The target is the bifunctional PutA protein from Gammaproteobacteria.

Target sequence: MLCLADDENDLLIQLAAVLAVGSSAVWPETDISKPLRARLPKDVQARIKLIPDWTKDEVIFDAVLHHGDSDQLRAICQQIAQRSGAIVGVNGLSHGETNVPLERLVIERALSVNTAAAGGNASLMTIG

Starting nanobody (VHH) binder, numbered sequentially along the chain: EVQLVESGGGLVQAGGSLRLSCVASGITLDDGFMAWYRQPPGNERDWVATIFGPLIFYADSVKGRFTVSRDNAKNTLYLQMNSLEPEDTATYYCWDFFGLIWGQGTLVTVSS

Predicted complex (target, then binder):
């Protein structure tokens, strides 16, 4: 899953959801994301791929998580719509929002990859 | 201000049991994202188990033998370890995901 956020806490919220559904994260390489990844346990680090430019077609992801305002989300949706290949769902969240739609992410994985044994549960999203 | 303190380690014979505790301060465990890791002598830390709200995950090597639980009244995470093997000998750590904080560790030694 492509993870787009401007601060450390929003990246961690997104990563928690990614791990809960048994997926892996794609992080744009930034001055925030690179040192944050290094502070995580090695098994978690292995679930995170740092990418210099996520807009390149060779960068592969099956869904997008975005924390930010509505103008940023619209710009991201436009960029995703211009990509070749299968349609990718974009899940937009406000800064600091913890309510990630796990049920939707599990369904998207079931369409493209075998779903892990982790069940969807809305109560996971009360963190924060 | 998140602080984690592990306890309950010790020497136990193979086939025995131990219960480890991780007392947390600065967080509420009922919504927490926490994990148990272990570091065998001379090796890197290995993942053991994770609790994330109602979800609990285990490493294949401990499934069926280890159980994670929490007591929200005591703000404590537990690791019940049954059917211990010499390969379970390690320093056990709890880890808080959002605080990026490790505990000090508690040593478990399983003698054959």
């Amino acid at each position: 899953m492509l993870c787009l956020a401007d601060d450390e806490n929003d990246l961690l919220i997104q990563l928690a959801a990614v791990l809960a559904v048994g997926s892996s994260a794609v992080w744009p390489e930034t001055d925030i994301s690179k040192p944050l990844r290094a502070r995580l346990p090695k098994d978690v680090q292995a679930r995170i791929k740092l990418i210099p430019d996520w807009t390149k077609d060779e960068v592969i992801f099956d869904a997008v998580l975005h924390h930010g305002d509505s103008d940023q989300l619209r710009a991201i949706c436009q960029q995703i719509a211009q990509r070749s290949g299968a349609i990718v769902g974009v899940n937009g969240l406000s800064h600091g929002e913890t309510n990630v739609p796990l049920e939707r992410l599990v369904i998207e994985r079931a369409l493209s990859v075998n779903t892990a044994a982790a069940g969807g549960n809305a109560s996971l999203m009360t963190i924060g | 201000e998140v602080q984690l303190v592990e306890s309950g380690g010790g020497l136990v014979q193979a086939g025995g049991s131990l219960r480890l505790s991780c007392v947390a301060s600065g967080i509420t465990l009922d919504d927490g994202f926490m994990a148990w890791y272990r570091q065998p002598p001379g090796n890197e830390r290995d993942w053991v188990a994770t609790i994330f709200g109602p979800l609990i995950f285990y490493a294949d090597s401990v499934k069926g033998r280890f159980t994670v639980s929490r007591d929200n009244a005591k703000n404590t995470l537990y690791l019940q370890m049954n059917s211990l093997e010499p390969e379970d000998t390690a320093t056990y750590y709890c880890w808080d995901f959002f605080g990026l904080i490790w505990g000090q560790g508690t040593l478990v030694t399983v003698s054959s």

All structures and changes in binding described here come from computation, not from laboratory measurement.

The first step, p.Phe97Ile/p.Leu100Tyr in the binder's CDR3, is computed to be strongly unfavorable. Originally, Phe97 lies against a nonpolar helical patch formed by target Leu12, Leu15 and Ala16, while Leu100 meets target Leu12 and Arg39. The variant cannot be placed reliably on the target. Both new side chains are largely hydrophobic, so shape may be the problem. The starting design stays.

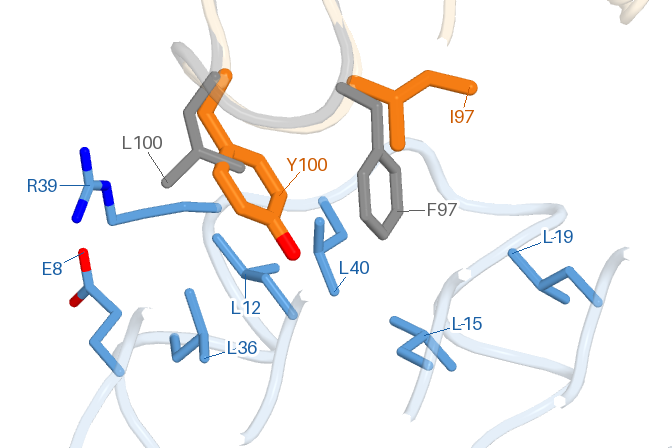
Swaps p.Phe97Ile/p.Leu100Tyr overlaid on the earlier pose, with old side chains in gray, new ones in orange and target residues, including Leu12, Leu15 and Arg39, in blue. Here and below, any dashes link polar atoms that lie close in one sampled model; the text follows the consensus of the predictions, so the two can differ.

In CDR2, p.Phe52Gly/p.Pro54Ala greatly reduces predicted binding and is dropped. The Phe52 ring covers target Ala16 and Ala20, whereas Pro54 has no consistent partner. No dependable binding mode emerges, plausibly because glycine leaves nothing to cover the small alanine side chains.

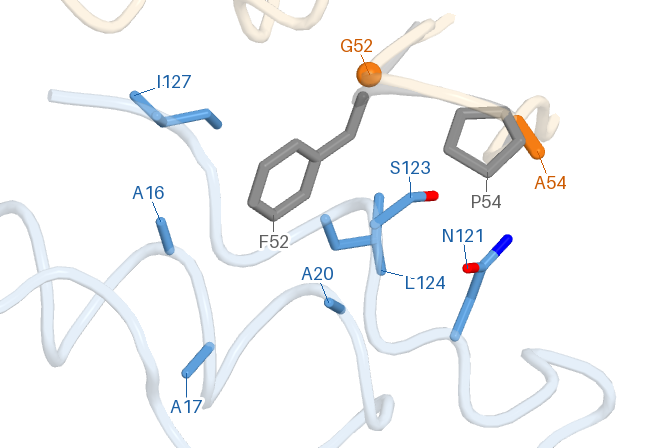
Swaps p.Phe52Gly/p.Pro54Ala overlaid on the earlier pose, near target Ala16, Ala17 and Ala20.

The calculation disfavors p.Phe57Asn/p.Phe98Gln. Binder residue 98 trades nonpolar contact with target Leu12 and Ile13 for a hydrogen bond to target Asn9, and residue 57 still only grazes the surface. The binder shifts: its Leu55 reaches target Leu102 and its Leu100 reaches target Leu36, but its Phe97 leaves target Leu12, Leu15 and Ala16 for Val44. The gains apparently do not cover the losses, and the starting design remains.

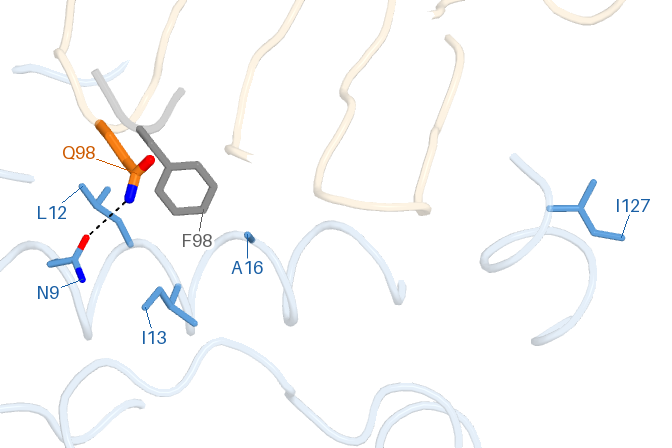
Swap p.Phe98Gln with target Asn9, Leu12 and Ile13.

With p.Pro54Met/p.Phe57Arg/p.Phe98Met, predicted binding is essentially unchanged. Met98 preserves the contacts with target Leu12 and Ile13, suggesting that a flexible nonpolar chain can replace the ring. Met54 finds no steady partner, and Arg57 merely skims target residues Leu19 to Gly22. A shift in pose brings binder Leu55 onto target Ala20. The swaps are not kept.

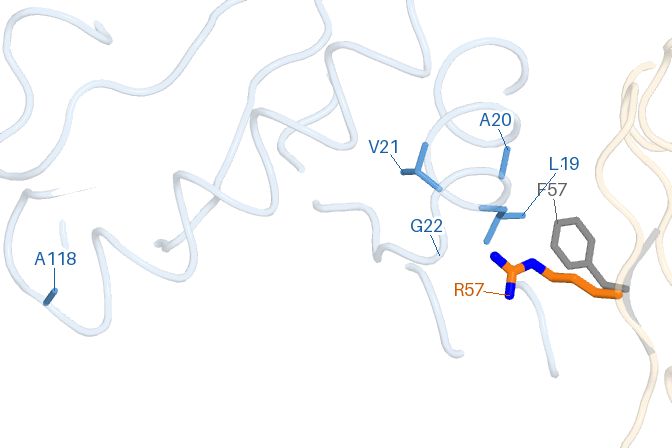
Swap p.Phe57Arg beside target Leu19, Ala20, Val21 and Gly22.

The pair p.Phe57Asn/p.Phe97Leu is predicted to boost binding and gives the best design so far. Where Phe57 only brushed target Ala20, the Asn57 amide hydrogen-bonds to its backbone. Leu97 gives up target Leu15 but holds Leu12 and Ala16. As the binder resettles, its Phe52 gains target Leu102, its Leu55 target Ala20, and its Trp95 target Val44. Asn57 made no such bond when paired with Gln98, so its value probably depends on the pose.

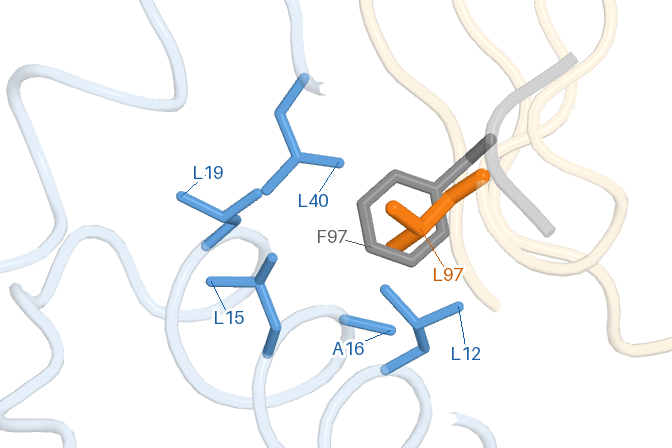
Swap p.Phe97Leu among target Leu12, Leu15 and Ala16.

On this new background, p.Leu55Thr/p.Leu97Gln/p.Leu100Met is expected to hurt badly and is discarded. Binder Leu55 had rested on target Ala20 and Leu102, binder Leu97 on target Leu12 and Ala16, and binder Leu100 on target Leu12. The variant's placement is uncertain. Burying polar groups against these nonpolar surfaces is a likely cost.

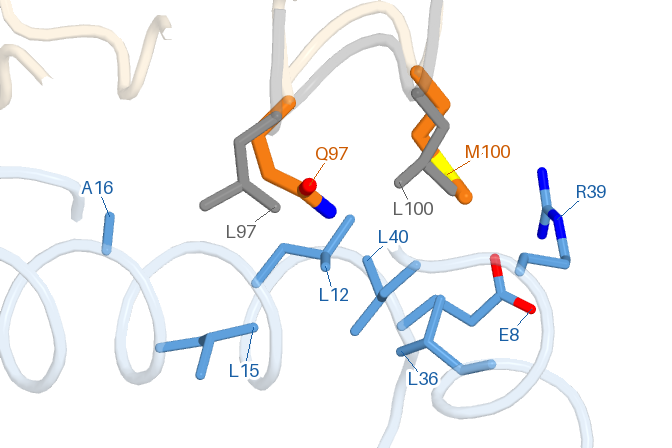
Swaps p.Leu97Gln/p.Leu100Met overlaid on the earlier pose, near target Leu12, Ala16 and Arg39.

Predicted binding is sharply reduced by p.Phe52Asp/p.Trp95Leu, and neither swap is retained. Phe52 had spanned target Ala16, Ala17, Ala20 and Leu102, while Trp95 lay against target Leu40, Pro41 and Val44. No trustworthy complex is obtained. A charge on the first patch or a smaller side chain on the second could each account for this.

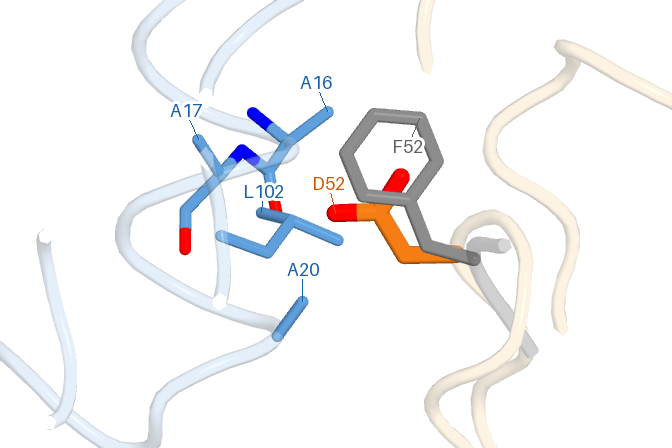
Swap p.Phe52Asp overlaid on the earlier pose, with target Ala16, Ala17, Ala20 and Leu102.

The step p.Phe33Leu/p.Phe52Leu/p.Phe98Tyr is strongly disfavored by the calculation and is set aside. Leu33 in the binder's CDR1 still meets target Ala16 and Leu19, Tyr98 still meets target Leu12, Ile13 and Ala16, and Leu52 loses only target Ala17. These similar contacts do not explain so large a drop, though leucines may cover the helix less fully than flat rings do.

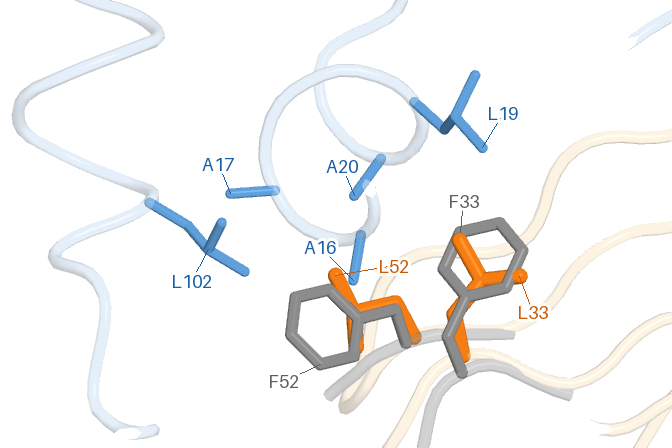
Swaps p.Phe33Leu/p.Phe52Leu around target Ala16, Leu19 and Ala20.

Next, p.Leu55Phe/p.Leu97Thr/p.Leu100Phe is predicted to diminish binding severely, so the leucines stay. Larger rings replace the side chains touching target Ala20, Leu102 and Leu12, and a small polar threonine replaces the leucine facing target Leu12 and Ala16. Crowding or lost nonpolar contact may be responsible, but there is no reliable pose to distinguish them.

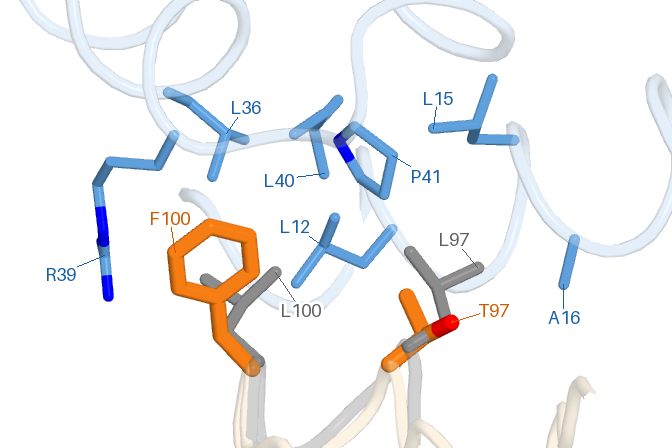
Swaps p.Leu97Thr/p.Leu100Phe overlaid on the earlier pose, near target Leu12, Ala16 and Leu40.

The combination p.Phe33Leu/p.Leu97Ile/p.Leu100Gln is computed to be highly unfavorable and is not adopted. It removes the ring over target Ala16 and Leu19 and alters both binder leucines beside target Leu12, leaving the binder without a well-defined position. Isoleucine, like threonine, branches close to the backbone and may fit poorly at binder position 97, although other swaps accompany it each time.

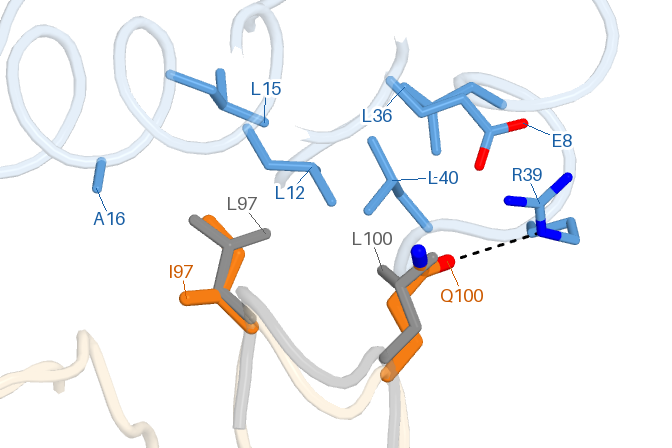
Swaps p.Leu97Ile/p.Leu100Gln with target Leu12, Leu15 and Arg39.

After p.Phe52Tyr/p.Leu55Gly/p.Phe98Thr, predicted binding is about the same, and the best design so far stands. Tyr52 holds target Ala16, Ala20 and Leu102, and Thr98 still reaches target Leu12 and Ile13. Gly55 loses the leucine's contacts, binder Asn57 loses its hydrogen bond, and binder Leu97 exchanges target Leu12 for Leu15. Either large side chains at 55 and 98 are dispensable, or the tyrosine offsets their removal.

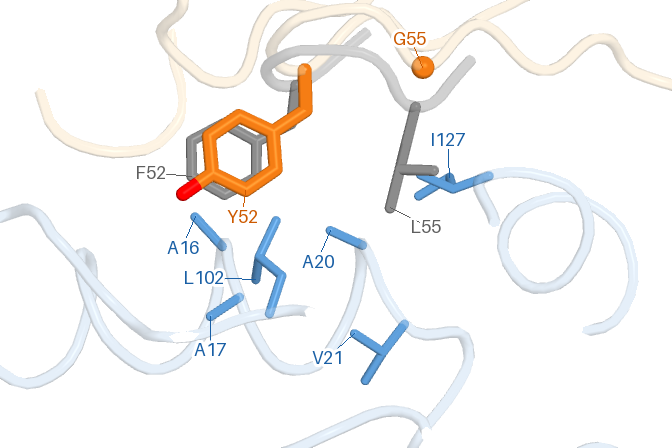
Swaps p.Phe52Tyr/p.Leu55Gly near target Ala16, Ala20 and Leu102.

The calculation heavily disfavors p.Leu55Asp/p.Leu97Trp/p.Phe98Leu, which is dropped. The original residues make nonpolar contacts with target Leu12, Ile13, Ala16, Ala20 and Leu102, whereas the variant has no convincing docked arrangement. Tryptophan may be too bulky at binder position 97, and aspartate may be poorly suited beside target Leu102.

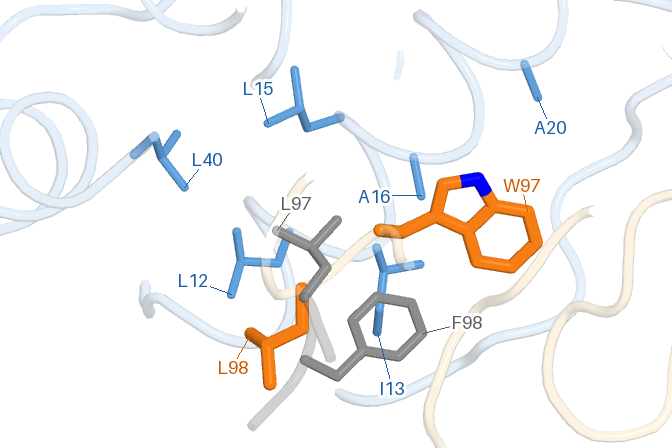
Swaps p.Leu97Trp/p.Phe98Leu with target Leu12, Ile13 and Ala16.

The CDR2 step p.Phe52Tyr/p.Gly53Arg/p.Pro54Gly is computed to be favorable, and all three swaps are carried forward. Tyr52 keeps the ring's contacts with target Ala16, Ala17, Ala20 and Leu102. Where Gly53 had no steady partner, Arg53 hydrogen-bonds to the backbone of target Val100 and lies against target Leu102. Binder residue 54 goes from grazing target Leu102 to grazing Gly128. Arginine, with its long aliphatic stem and polar tip, is the likeliest contributor, but it is not tested alone.

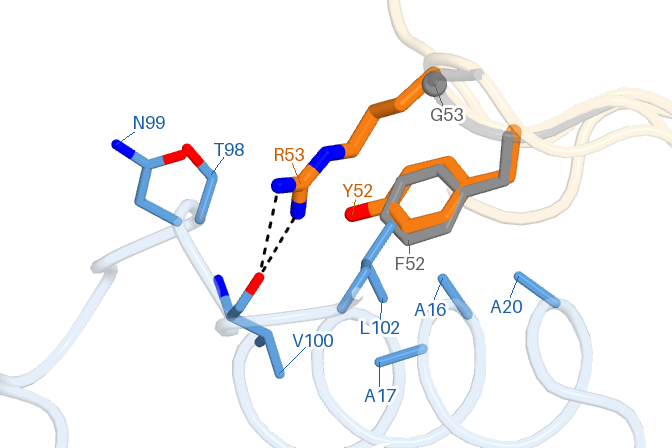
Swaps p.Phe52Tyr/p.Gly53Arg with target Ala16, Ala20, Val100 and Leu102.

Against the updated design, p.Phe33Tyr/p.Gly54Asp/p.Leu55Val is computed to be neutral and is not kept. Tyr33 covers target Ala16 and Leu19 as phenylalanine does, and Asp54 makes no lasting contact. Shortening Leu55 to valine retains target Ala20 but gives up Leu102 and Ile127, which suggests that those contacts add little.

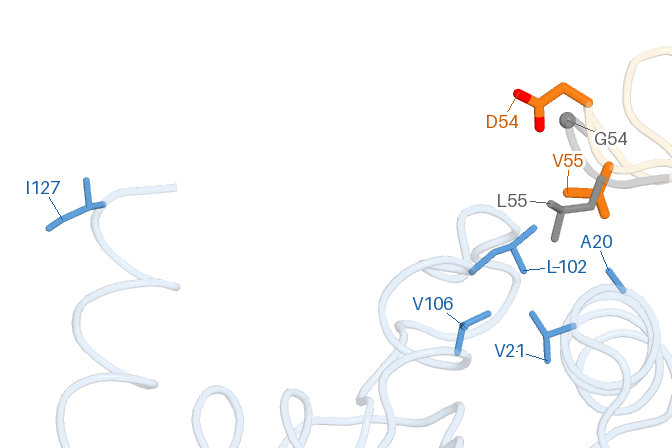
Swaps p.Gly54Asp/p.Leu55Val near target Ala20, Leu102 and Ile127.

In CDR1, p.Asp31Asn/p.Phe33Tyr is expected to make little difference. Binder residue 31 has no steady contact in either form, and Tyr33 again sits on target Ala16 and Leu19. The added hydroxyl seems tolerated without offering anything, and the best design so far is retained.

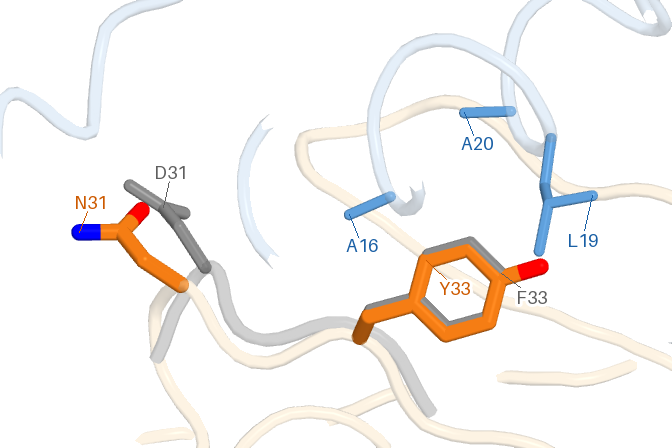
Swaps p.Asp31Asn/p.Phe33Tyr with target Ala16, Leu19 and Ala20.

Predicted binding is roughly unchanged by p.Phe33Tyr/p.Leu100Ile, so neither swap is taken up. Tyr33 keeps the same partners, while Ile100 adds target Arg39 and Leu40 to the existing contact with Leu12. Touching more residues here brings no evident computed gain.

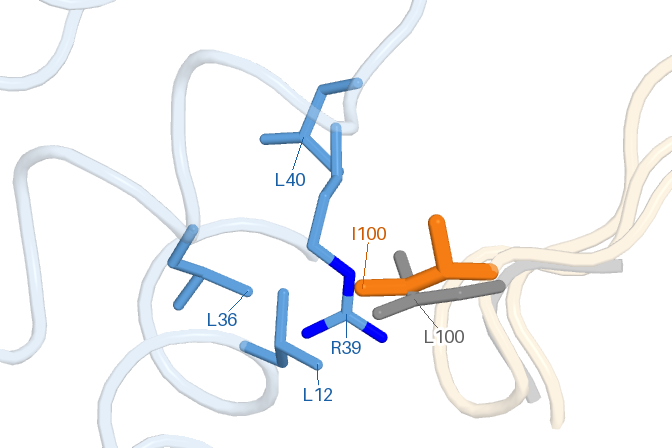
Swap p.Leu100Ile among target Leu12, Leu36, Arg39 and Leu40.

The pair p.Tyr52Trp/p.Trp95Met is expected to hurt greatly and is rejected. Trp52 touches the same residues as tyrosine, but Met95 holds only target Pro41, losing Leu40 and Val44. Binder Trp47, Leu97 and Leu100 gain target Asp43, Pro41 and Leu40, respectively. Meanwhile, binder Leu55 leaves target Leu102, binder Leu97 leaves target Leu12, and the Asn57 hydrogen bond disappears. Losing the broad ring at 95 may unsettle the interface, though extra bulk at 52 could also contribute.

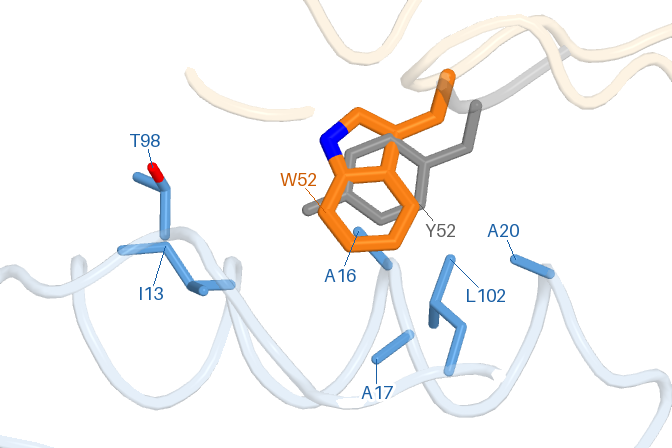
Swap p.Tyr52Trp with target Ala16, Ala17, Ala20 and Leu102.

The best design overall carries p.Phe52Tyr/p.Gly53Arg/p.Pro54Gly/p.Phe57Asn/p.Phe97Leu. Its predicted binding is greatly improved over the start, and its interface is modelled with confidence.

Final sequence: EVQLVESGGGLVQAGGSLRLSCVASGITLDDGFMAWYRQPPGNERDWVATIYRGLINYADSVKGRFTVSRDNAKNTLYLQMNSLEPEDTATYYCWDLFGLIWGQGTLVTVSS

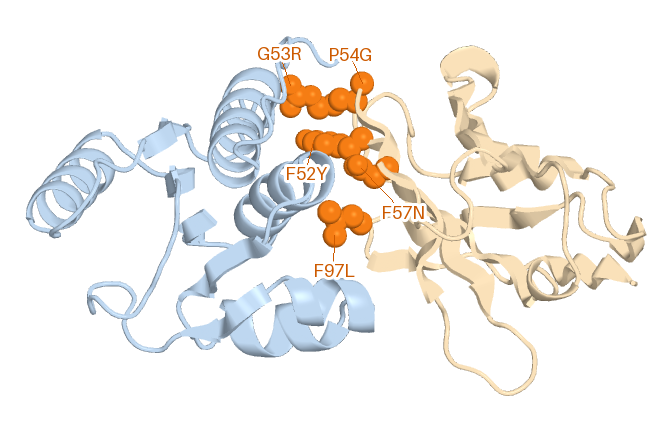
The whole final complex, with the target in pale blue, the binder in pale orange and side chains that differ from the start as orange spheres.

For this target, the predictions favor well-fitted nonpolar cover of its helical surface from Leu12 to Ala20. On the binder, that means phenylalanine or tyrosine at 33 and 52, leucine at 97, and leucine or isoleucine at 100. They also favor keeping binder Trp95 against target Leu40, Pro41 and Val44. Nearby framework contacts are never varied: binder Tyr37 and Trp102 rest on target Pro41, Tyr37 hydrogen-bonds to target Asp43, and binder Glu44 forms a salt bridge with target Lys42. The favored polar additions, Arg53 and Asn57, both hydrogen-bond to the target's backbone. Binder positions 54, 55 and 98 appear more forgiving, as each accepts quite different side chains in some combinations.

Because every step combines swaps, what to avoid is an inference. The predictions argue against removing the rings at binder positions 33, 52 and 95, against a charge or possibly a tryptophan at 52, and against polar, β-branched or very bulky side chains at 97.